# Designing a minibinder for a HEPN domain protein

An arginine projects from a helix in the middle of this binding site, with a proline one turn away and more arginines all around. It belongs to the target, the SAV-6107-like HEPN domain-containing protein of Corynebacterium nuruki.

Target sequence: MDGAELGLLFTALASEFQGFSRDLHDETATEIMDLMTGLPLVLRSIAPMTAVQRRALNRGSATTRTVGEDFKLMGVSVWRLVQRAERERYPLWRRALDDVHRIRNASVHANRSSLASLIEEGLVTWARWQAAKTMIGELVLGMDGAVTAYLRSVAMAEYSGG

Starting binder, 84 residues: MSASEKIIEAAKELLKLLKEGMPKSKAEDATLKKFFEAILDIEPEDIAEILEEVEDPELKEVIAEAFEEFGDFDDAEAAERAME

The two are predicted to dock like this:
């Protein structure tokens, strides 16, 4: 499989991650609305609906920066949550995500000298794509788990706090 | 070793590997876990002080880039602001 074909596979993987990130962000907004018991529905939805409406994920790629920014709009430090939950695996996941975005950018924008440089670095290979697919698959599960666990801990504190 | 000492040591190791001619992606892979171990224990509020303590501009840039690339949003914002 040549470098251009591999670049398209990394691009597809980036697109899958983008779809997941938007879905998790939507779900998180809904969960936050549900946690704000004791307020009228209109007031409960203002902040999470504004975060969804203004998010960078609506206009561009799901990068580490844009995902981090959009979750922070809802008060969720997603990358710290994932890192603390999966301390040993998280570095591998973030490295894979960064590589996927670098290759996607070089491939999608028809920047052939940039893609050739990444191929020369050894980042664009079948083996590295298979590893990236595995790492991104683990990352999305880790993100879902860490955010879900955090929101449950907040709900338990609100129920128990008085 | 404090978290600030850990990130400085990780950055020194990366620069050493690069100056010895290791390809950038390989040097980054070799130091990756050290950077993440340090970043986990550093709060965004402390990043400016850490960068001020480092006199070498090349080392300072490596540390700031690590926060921008591997930190959460607040880490990246603090590092960018400190490097203005």
């Amino acid at each position: 499989m040549d470098g251009a074909e591999l670049g398209l596979l990394f691009t597809a993987l980036a697109s899958e991650f983008q779809g997941f990130s938007r879905d998790l962000h939507d779900e998180t907004a809904t969960e936050i609305m549900d946690l704000m018991t004791g307020l009228p529905l209109v007031l409960r939805s203002i902040a999470p609906m504004t975060a969804v409406q203004r998010r960078a994920l609506n206009r561009g790629s799901a990068t580490t920066r844009t995902v981090g920014e959009d979750f922070k709009l809802m008060g969720v430090s997603v990358w710290r949550l994932v890192q603390r939950a999966e301390r040993e695996r998280y570095p591998l996941w973030r490295r894979a995500l960064d590589d996927v975005h670098r290759i996607r950018n070089a491939s999608v924008h028809a920047n052939r000298s940039s893609l050739a440089s990444l191929i020369e670095e050894g980042l664009v290979t079948w083996a590295r794509w298979q590893a990236a697919k595995t790492m991104i698959g683990e990352l999305v599960l880790g993100m879902d788990g860490a955010v879900t666990a955090y929101l449950r801990s907040v709900a338990m504190a609100e129920y128990s706090g008085g | 070793m404090s978290a600030s000492e850990k990130i400085i040591e990780a950055a020194k190791e990366l620069l050493k590997l690069l100056k010895e001619g290791m390809p950038k992606s390989k040097a980054e892979d070799a130091t990756l876990k050290k950077f993440f171990e340090a970043i986990l224990d550093i709060e965004p509020e402390d990043i400016a002080e850490i960068l001020e303590e480092v006199e070498d501009p090349e080392l300072k840039e490596v540390i700031a880039e690590a926060f921008e690339e591997f930190g959460d949003f607040d880490d990246a914002e603090a590092a960018e602001r400190a490097m203005e």

That arginine is Arg95, and the binder's helix 2 meets it through Ser25, Glu28, Asp29 and Leu32. Binder helix 4 reaches the target's Arg94, while helix 5 lies by the target's Arg65, Lys72 and Arg80.

Each effect described here rests on a model's assessment of the interface, so structures and outcomes alike are computed, not measured. In every round a script mutates the best design so far, and the variant is compared with that design.

## Helix 2 and the far end of the site

Q: In round 1, what do Leu32Ile and Ala76Met do to the starting binder?

A: It is predicted to bind much more weakly. Leu32 normally rests against the target's Pro91 and Arg95, and Ala76 against the target's Arg65. The variant has no reliable modelled position, so its contacts cannot be read. Isoleucine branches near the backbone and methionine needs more room than alanine, so either could disturb the fit.

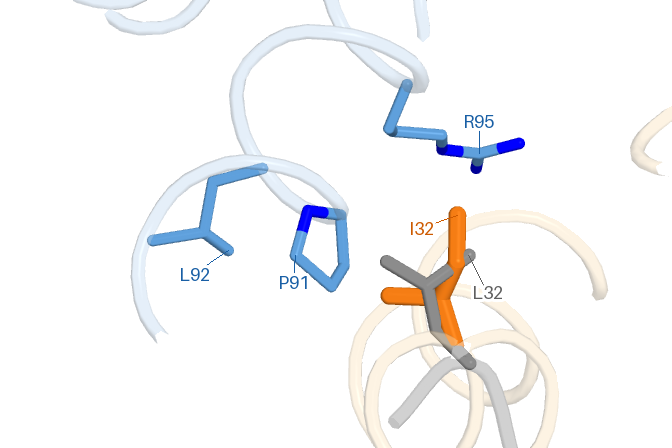
Leu32Ile beside the target's Pro91, Leu92 and Arg95, with the old side chain gray, the new one orange and target residues blue. In every panel, a dashed line is a polar contact in that particular model; a bond that most other predictions lack is treated as absent in the text.

Q: Round 2 changes the same positions with Leu32Gly and Ala76Val. What follows?

A: The pair is predicted to be highly damaging. Again the model cannot place the binder with confidence. Glycine removes the side chain that covers the target's Pro91 and Arg95, and both new residues suit a helix less well than the old ones. Their effects cannot be separated.

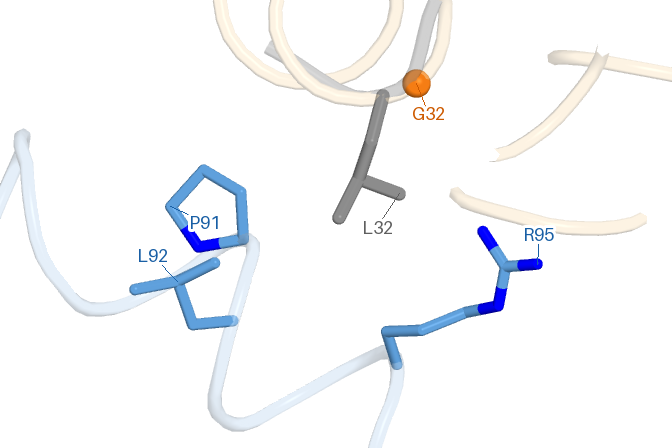
Leu32Gly with the target's Pro91, Leu92 and Arg95.

Q: How does the binder fare with Lys33Phe and Ile39Met in round 3?

A: The modelled interaction gets much stronger. Lys33 has no consistent partner, whereas Phe33 lies against the target's Pro91 and Leu92. Position 39 only grazes the target's Arg80, before and after. An aromatic ring covering a nonpolar patch is the likelier explanation, although neither mutation is tested alone. Both are carried forward.

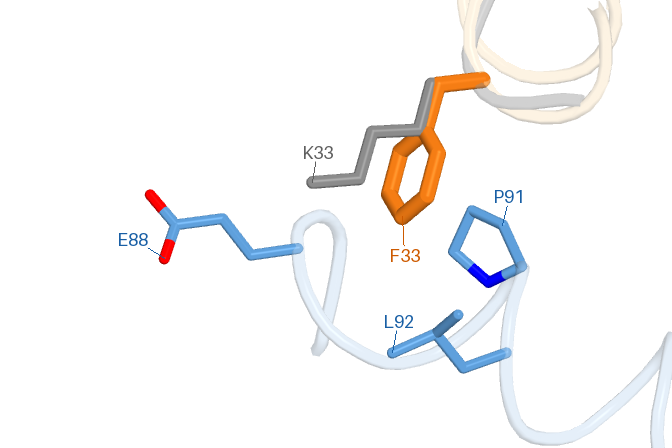
Lys33Phe near the target's Glu88, Pro91 and Leu92.

Q: What happens when round 4 brings Glu43Asp and Glu77Arg?

A: Predicted binding becomes far weaker. Glu43 merely brushes the target's Arg80 and Arg84, but Glu77 forms a salt bridge with the target's Arg65. Reversing that charge plausibly turns attraction into repulsion, though the variant's placement is too uncertain to confirm it.

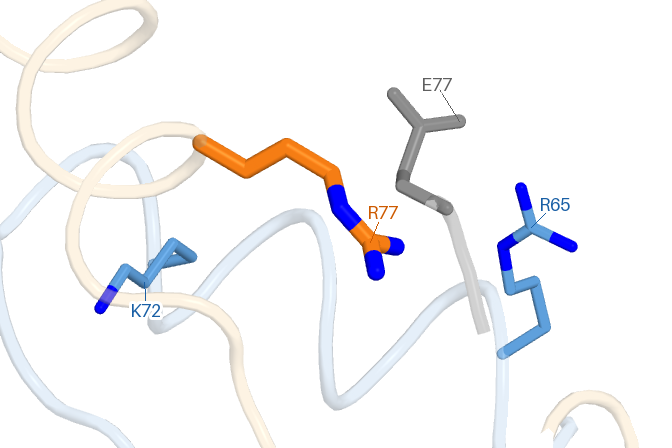
Glu77Arg, overlaid on the earlier design's pose, with the target's Arg65 and Lys72.

Q: Round 5 combines Glu28Asp, Leu32Arg and Leu40Ile. How does the interface respond?

A: The modelled interaction gets much weaker. Glu28 forms salt bridges with the target's Arg95 and Arg102, while the shorter aspartate holds neither. Arg32 pairs with the target's Asp98, but gives up Pro91 and brings positive charge close to Arg95. Ile40 keeps the target's Gln83 and Arg87 and loses Arg84.

Binder Ser25 also loses its hydrogen bond to the target's Arg95. New salt bridges from binder Asp41 and Asp72 apparently cannot offset the disruption.

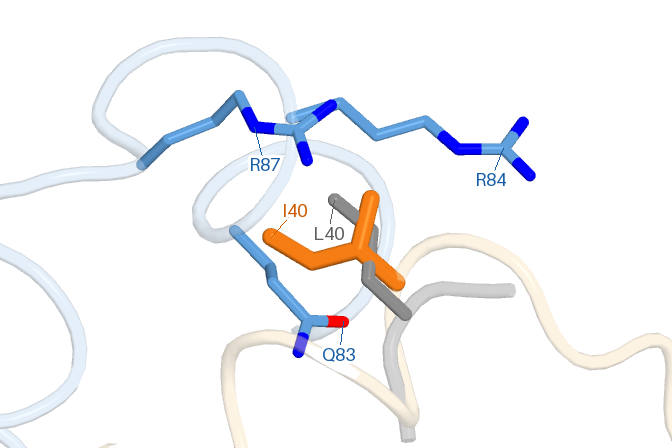
Leu40Ile with the target's Gln83, Arg84 and Arg87.

## Helix 4 beside the target's Asp98

Q: What does Glu69Arg do on its own in round 6?

A: It is predicted to be advantageous. The binder's Glu69 sits close to the target's Asp98, acid facing acid. Arg69 makes a salt bridge there and keeps the backbone hydrogen bond to the target's Arg94. It also approaches the target's Arg95 and Arg102, but the nearby acid seems to matter more than the site's overall positive charge.

Elsewhere, binder Asp29 gains the target's Arg128 and binder Leu32 gains Leu92, while helix 5 loses some contact with Lys72. The mutation is kept.

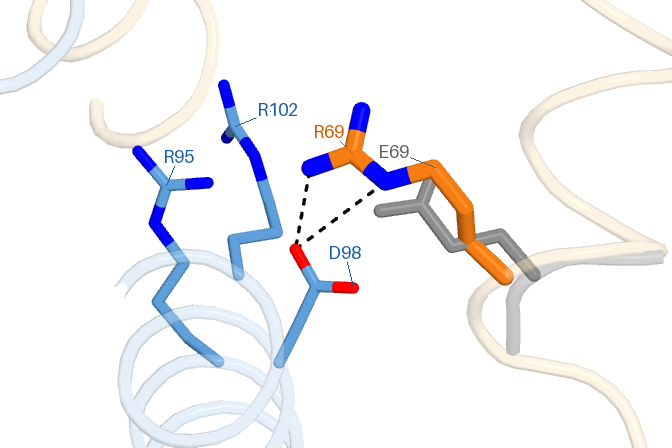
Glu69Arg among the target's Arg95, Asp98 and Arg102.

## The aromatic contacts and the edge of the site

Q: Round 7 makes Phe36Leu, Asp75Tyr and Glu80Asn. Where does that leave the binder?

A: It is predicted to bind far more weakly. Phe36 touches the target's Tyr90, Pro91 and Arg94. The smaller Leu36 no longer reaches Arg94, though its backbone bonds to the target's Gln83. Tyr75 trades a salt bridge with the target's Arg80 for a hydrogen bond and packing, and Asn80 drops the bridge to the target's Arg65. Binder Leu32 and Phe33 also lose the target's Leu92. Any of these losses could contribute.

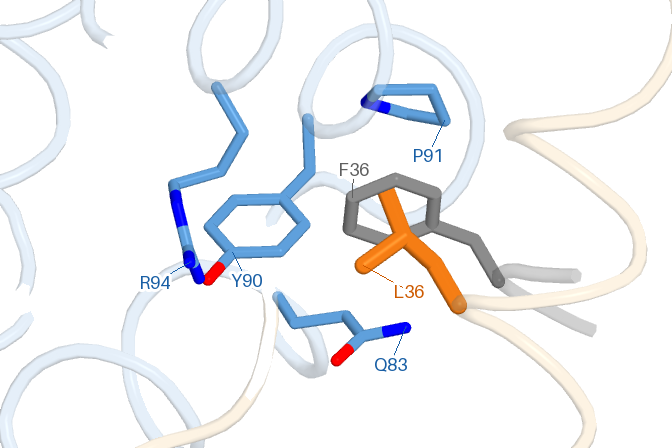
Phe36Leu with the target's Gln83, Tyr90, Pro91 and Arg94.

Q: What is the effect of Phe73Pro in round 8?

A: It is predicted to be tolerated, with about the same binding. Pro73 still touches the target's Gly68 and Glu69. It loses the target's Arg65, as does binder Glu77. Proline often fits at the start of a helix, which may explain its acceptance here. The best design so far retains Phe73.

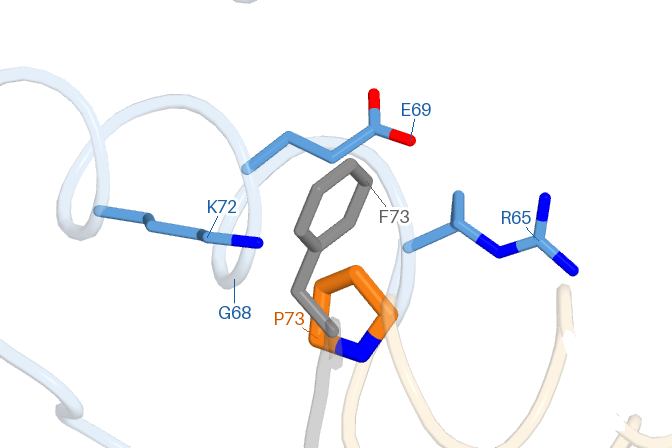
Phe73Pro by the target's Arg65, Gly68, Glu69 and Lys72.

## Helix 2 around the target's Pro91 and Arg95

Q: Round 9 tries Leu32Ile alone. How does it compare?

A: The modelled interaction gets weaker. Leu32 spans the target's Pro91, Leu92 and Arg95, but Ile32 touches only Arg95. The two side chains have the same atoms, so shape is the likely cause: leucine branches farther out, where it can cover the nonpolar patch.

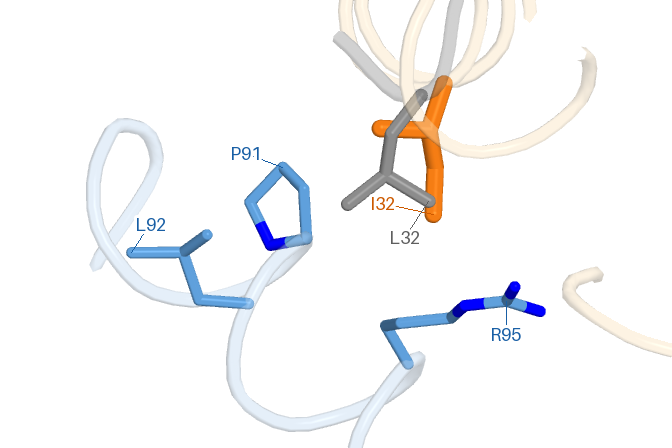
Leu32Ile with the target's Pro91, Leu92 and Arg95.

Q: And Asp29Leu, in round 10?

A: This mutation is predicted to be severely damaging. Asp29 forms salt bridges with the target's Arg95 and Arg128. Leucine has a similar shape but no charge, and the model no longer settles on a trustworthy complex. The carboxylate probably helps anchor helix 2.

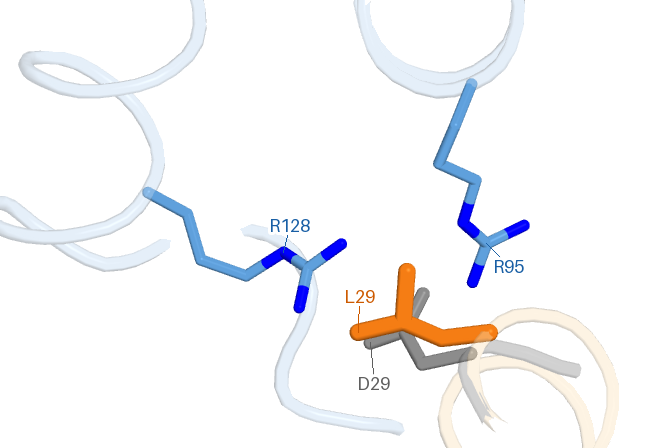
Asp29Leu, overlaid on the earlier design's pose, with the target's Arg95 and Arg128.

Q: What comes of Glu28Met, Phe33Tyr and Phe36Tyr in round 11?

A: The variant is predicted to bind much more weakly. Methionine cannot keep Glu28's salt bridge with the target's Arg95, and the tyrosines add polar hydroxyls to rings that lie against the target's Pro91. Both are reasonable suspects, but no dependable structure emerges to distinguish them.

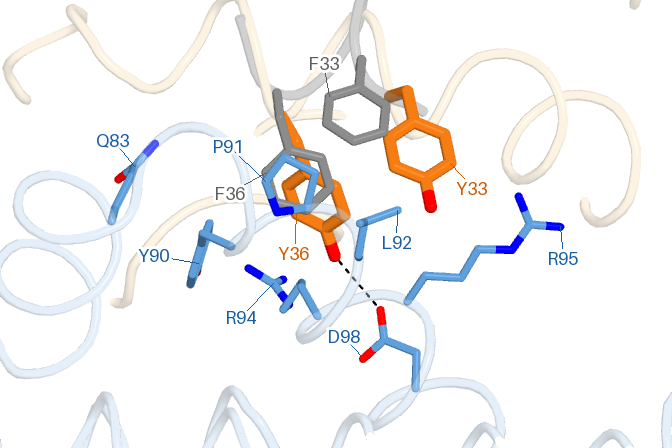
Phe36Tyr and Phe33Tyr with the target's Gln83, Tyr90, Pro91, Leu92, Arg94, Arg95 and Asp98.

## Position 70 and the surrounding contacts

Q: What does the single mutation Phe70Tyr bring in round 12?

A: Predicted binding is essentially unchanged. Either ring lies against the target's Arg94 and Asp98, and the backbone hydrogen bond to Arg94 persists. The hydroxyl finds no partner, and a new salt bridge from binder Glu37 to the target's Arg87 brings no evident benefit. The mutation is not kept in this round.

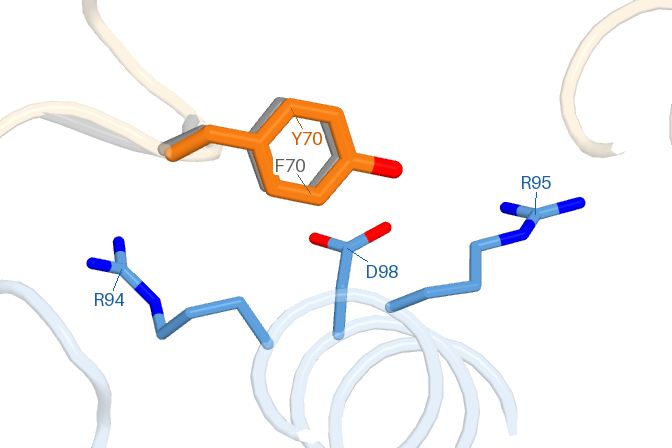
Phe70Tyr beside the target's Arg94, Arg95 and Asp98.

Q: How do Lys24Arg, Phe70Leu and Phe73Tyr fare in round 13?

A: Together they are predicted to be damaging. Arg24 touches the target's Glu121 just as lysine does, and Tyr73 exchanges the target's Arg65 for Lys72. Leu70 keeps its backbone bond to the target's Arg94 but no longer rests against that residue. Flat rings pack well on arginine, so this loss may matter, though it is not isolated.

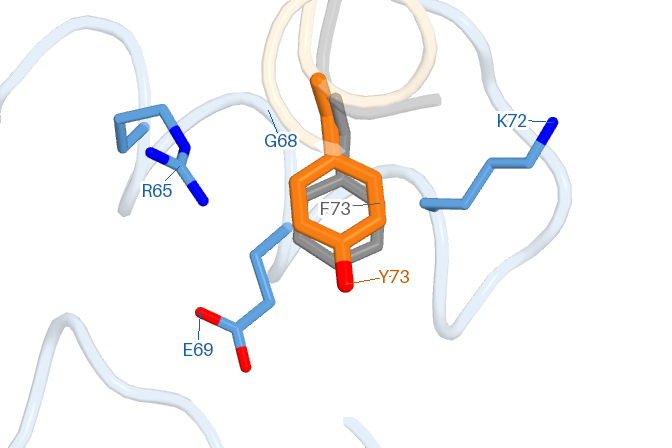
Phe73Tyr with the target's Arg65, Gly68, Glu69 and Lys72.

Q: Round 14 joins Leu40Tyr, Phe70Tyr and Asp75Gln. What is the result?

A: The binder is predicted to bind more tightly. Tyr40 meets the target's Gln83 and Arg87, as leucine does. Tyr70 now adds packing and a hydrogen bond with the target's Arg95, while Gln75 gives up the salt bridge to the target's Arg80 and hardly reaches it. Since Phe70Tyr alone is neutral, the gain seems to need one or both companions, and the contacts do not show which. All three are carried forward.

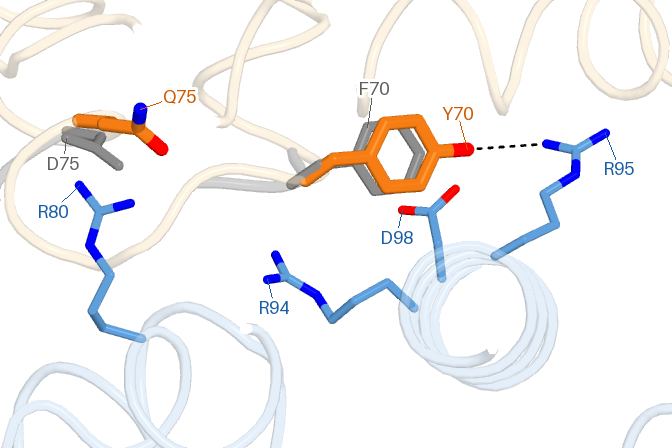
Phe70Tyr and Asp75Gln with the target's Arg80, Arg94, Arg95 and Asp98.

## The start of helix 2

Q: What do Ser25Tyr and Asp29Tyr do in round 15?

A: The modelled interaction gets far weaker, and the binder shifts to a different surface. Ser25 normally hydrogen-bonds with the target's Arg95 and the backbone of Glu121 and Gly122, while Asp29 holds Arg95 and Arg128. The tyrosines instead meet target residues such as Met36, Arg44 and Glu158. Added bulk and lost charge probably make the original arrangement unfavorable.

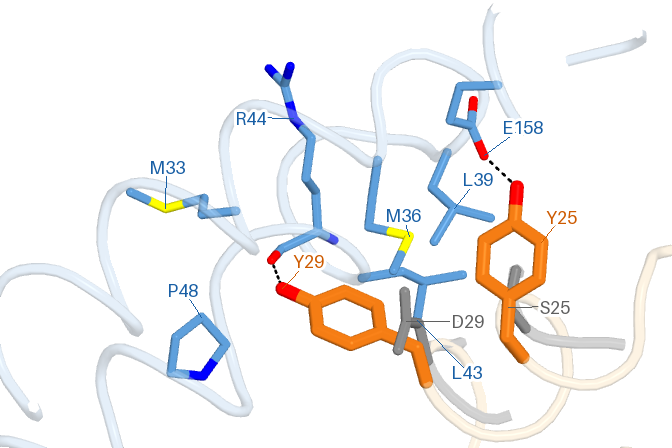
Ser25Tyr and Asp29Tyr, with the two designs superimposed, near the target's Met33, Met36, Leu39, Leu43, Arg44, Pro48 and Glu158.

## What the target asks of a binder

The best design overall comes from round 14 and carries Lys33Phe, Ile39Met, Leu40Tyr, Glu69Arg, Phe70Tyr and Asp75Gln. It is predicted to bind much more tightly than the starting binder, with a confidently modelled interface.

Final sequence: MSASEKIIEAAKELLKLLKEGMPKSKAEDATLFKFFEAMYDIEPEDIAEILEEVEDPELKEVIAEAFERYGDFDQAEAAERAME

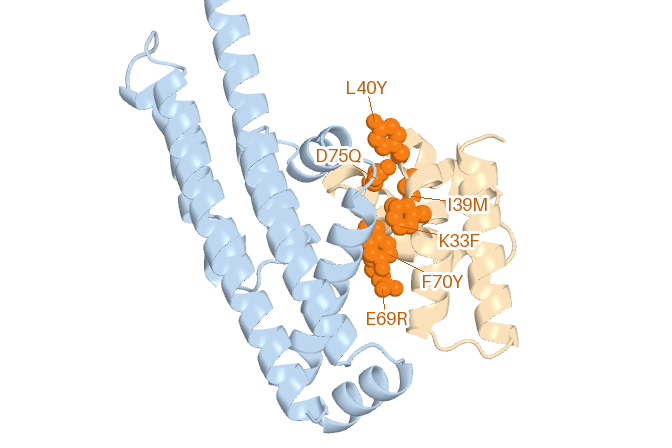
The final complex, with the target pale blue, the binder pale orange and side chains that differ from the start as orange spheres.

Around the target's Arg95, the predictions favor a small polar residue at binder position 25, glutamate at 28 and aspartate at 29. Over the target's Pro91 and its neighbors, they favor leucine at binder position 32 and phenylalanines at 33 and 36. They also favor arginine at binder position 69, facing the target's Asp98, and an aromatic ring at 70 against Arg94. The evidence is clearest for positions 29, 32 and 69, where single mutations shift the outcome.

The edge appears more forgiving: binder position 73 accepts proline, and the best design has tyrosine at 40 and no acid at 75. The predictions argue against removing the charge at 29 or reshaping Leu32 and, less certainly, against bulk at 25, shortening Glu28 or facing the target's Arg65 with another positive charge.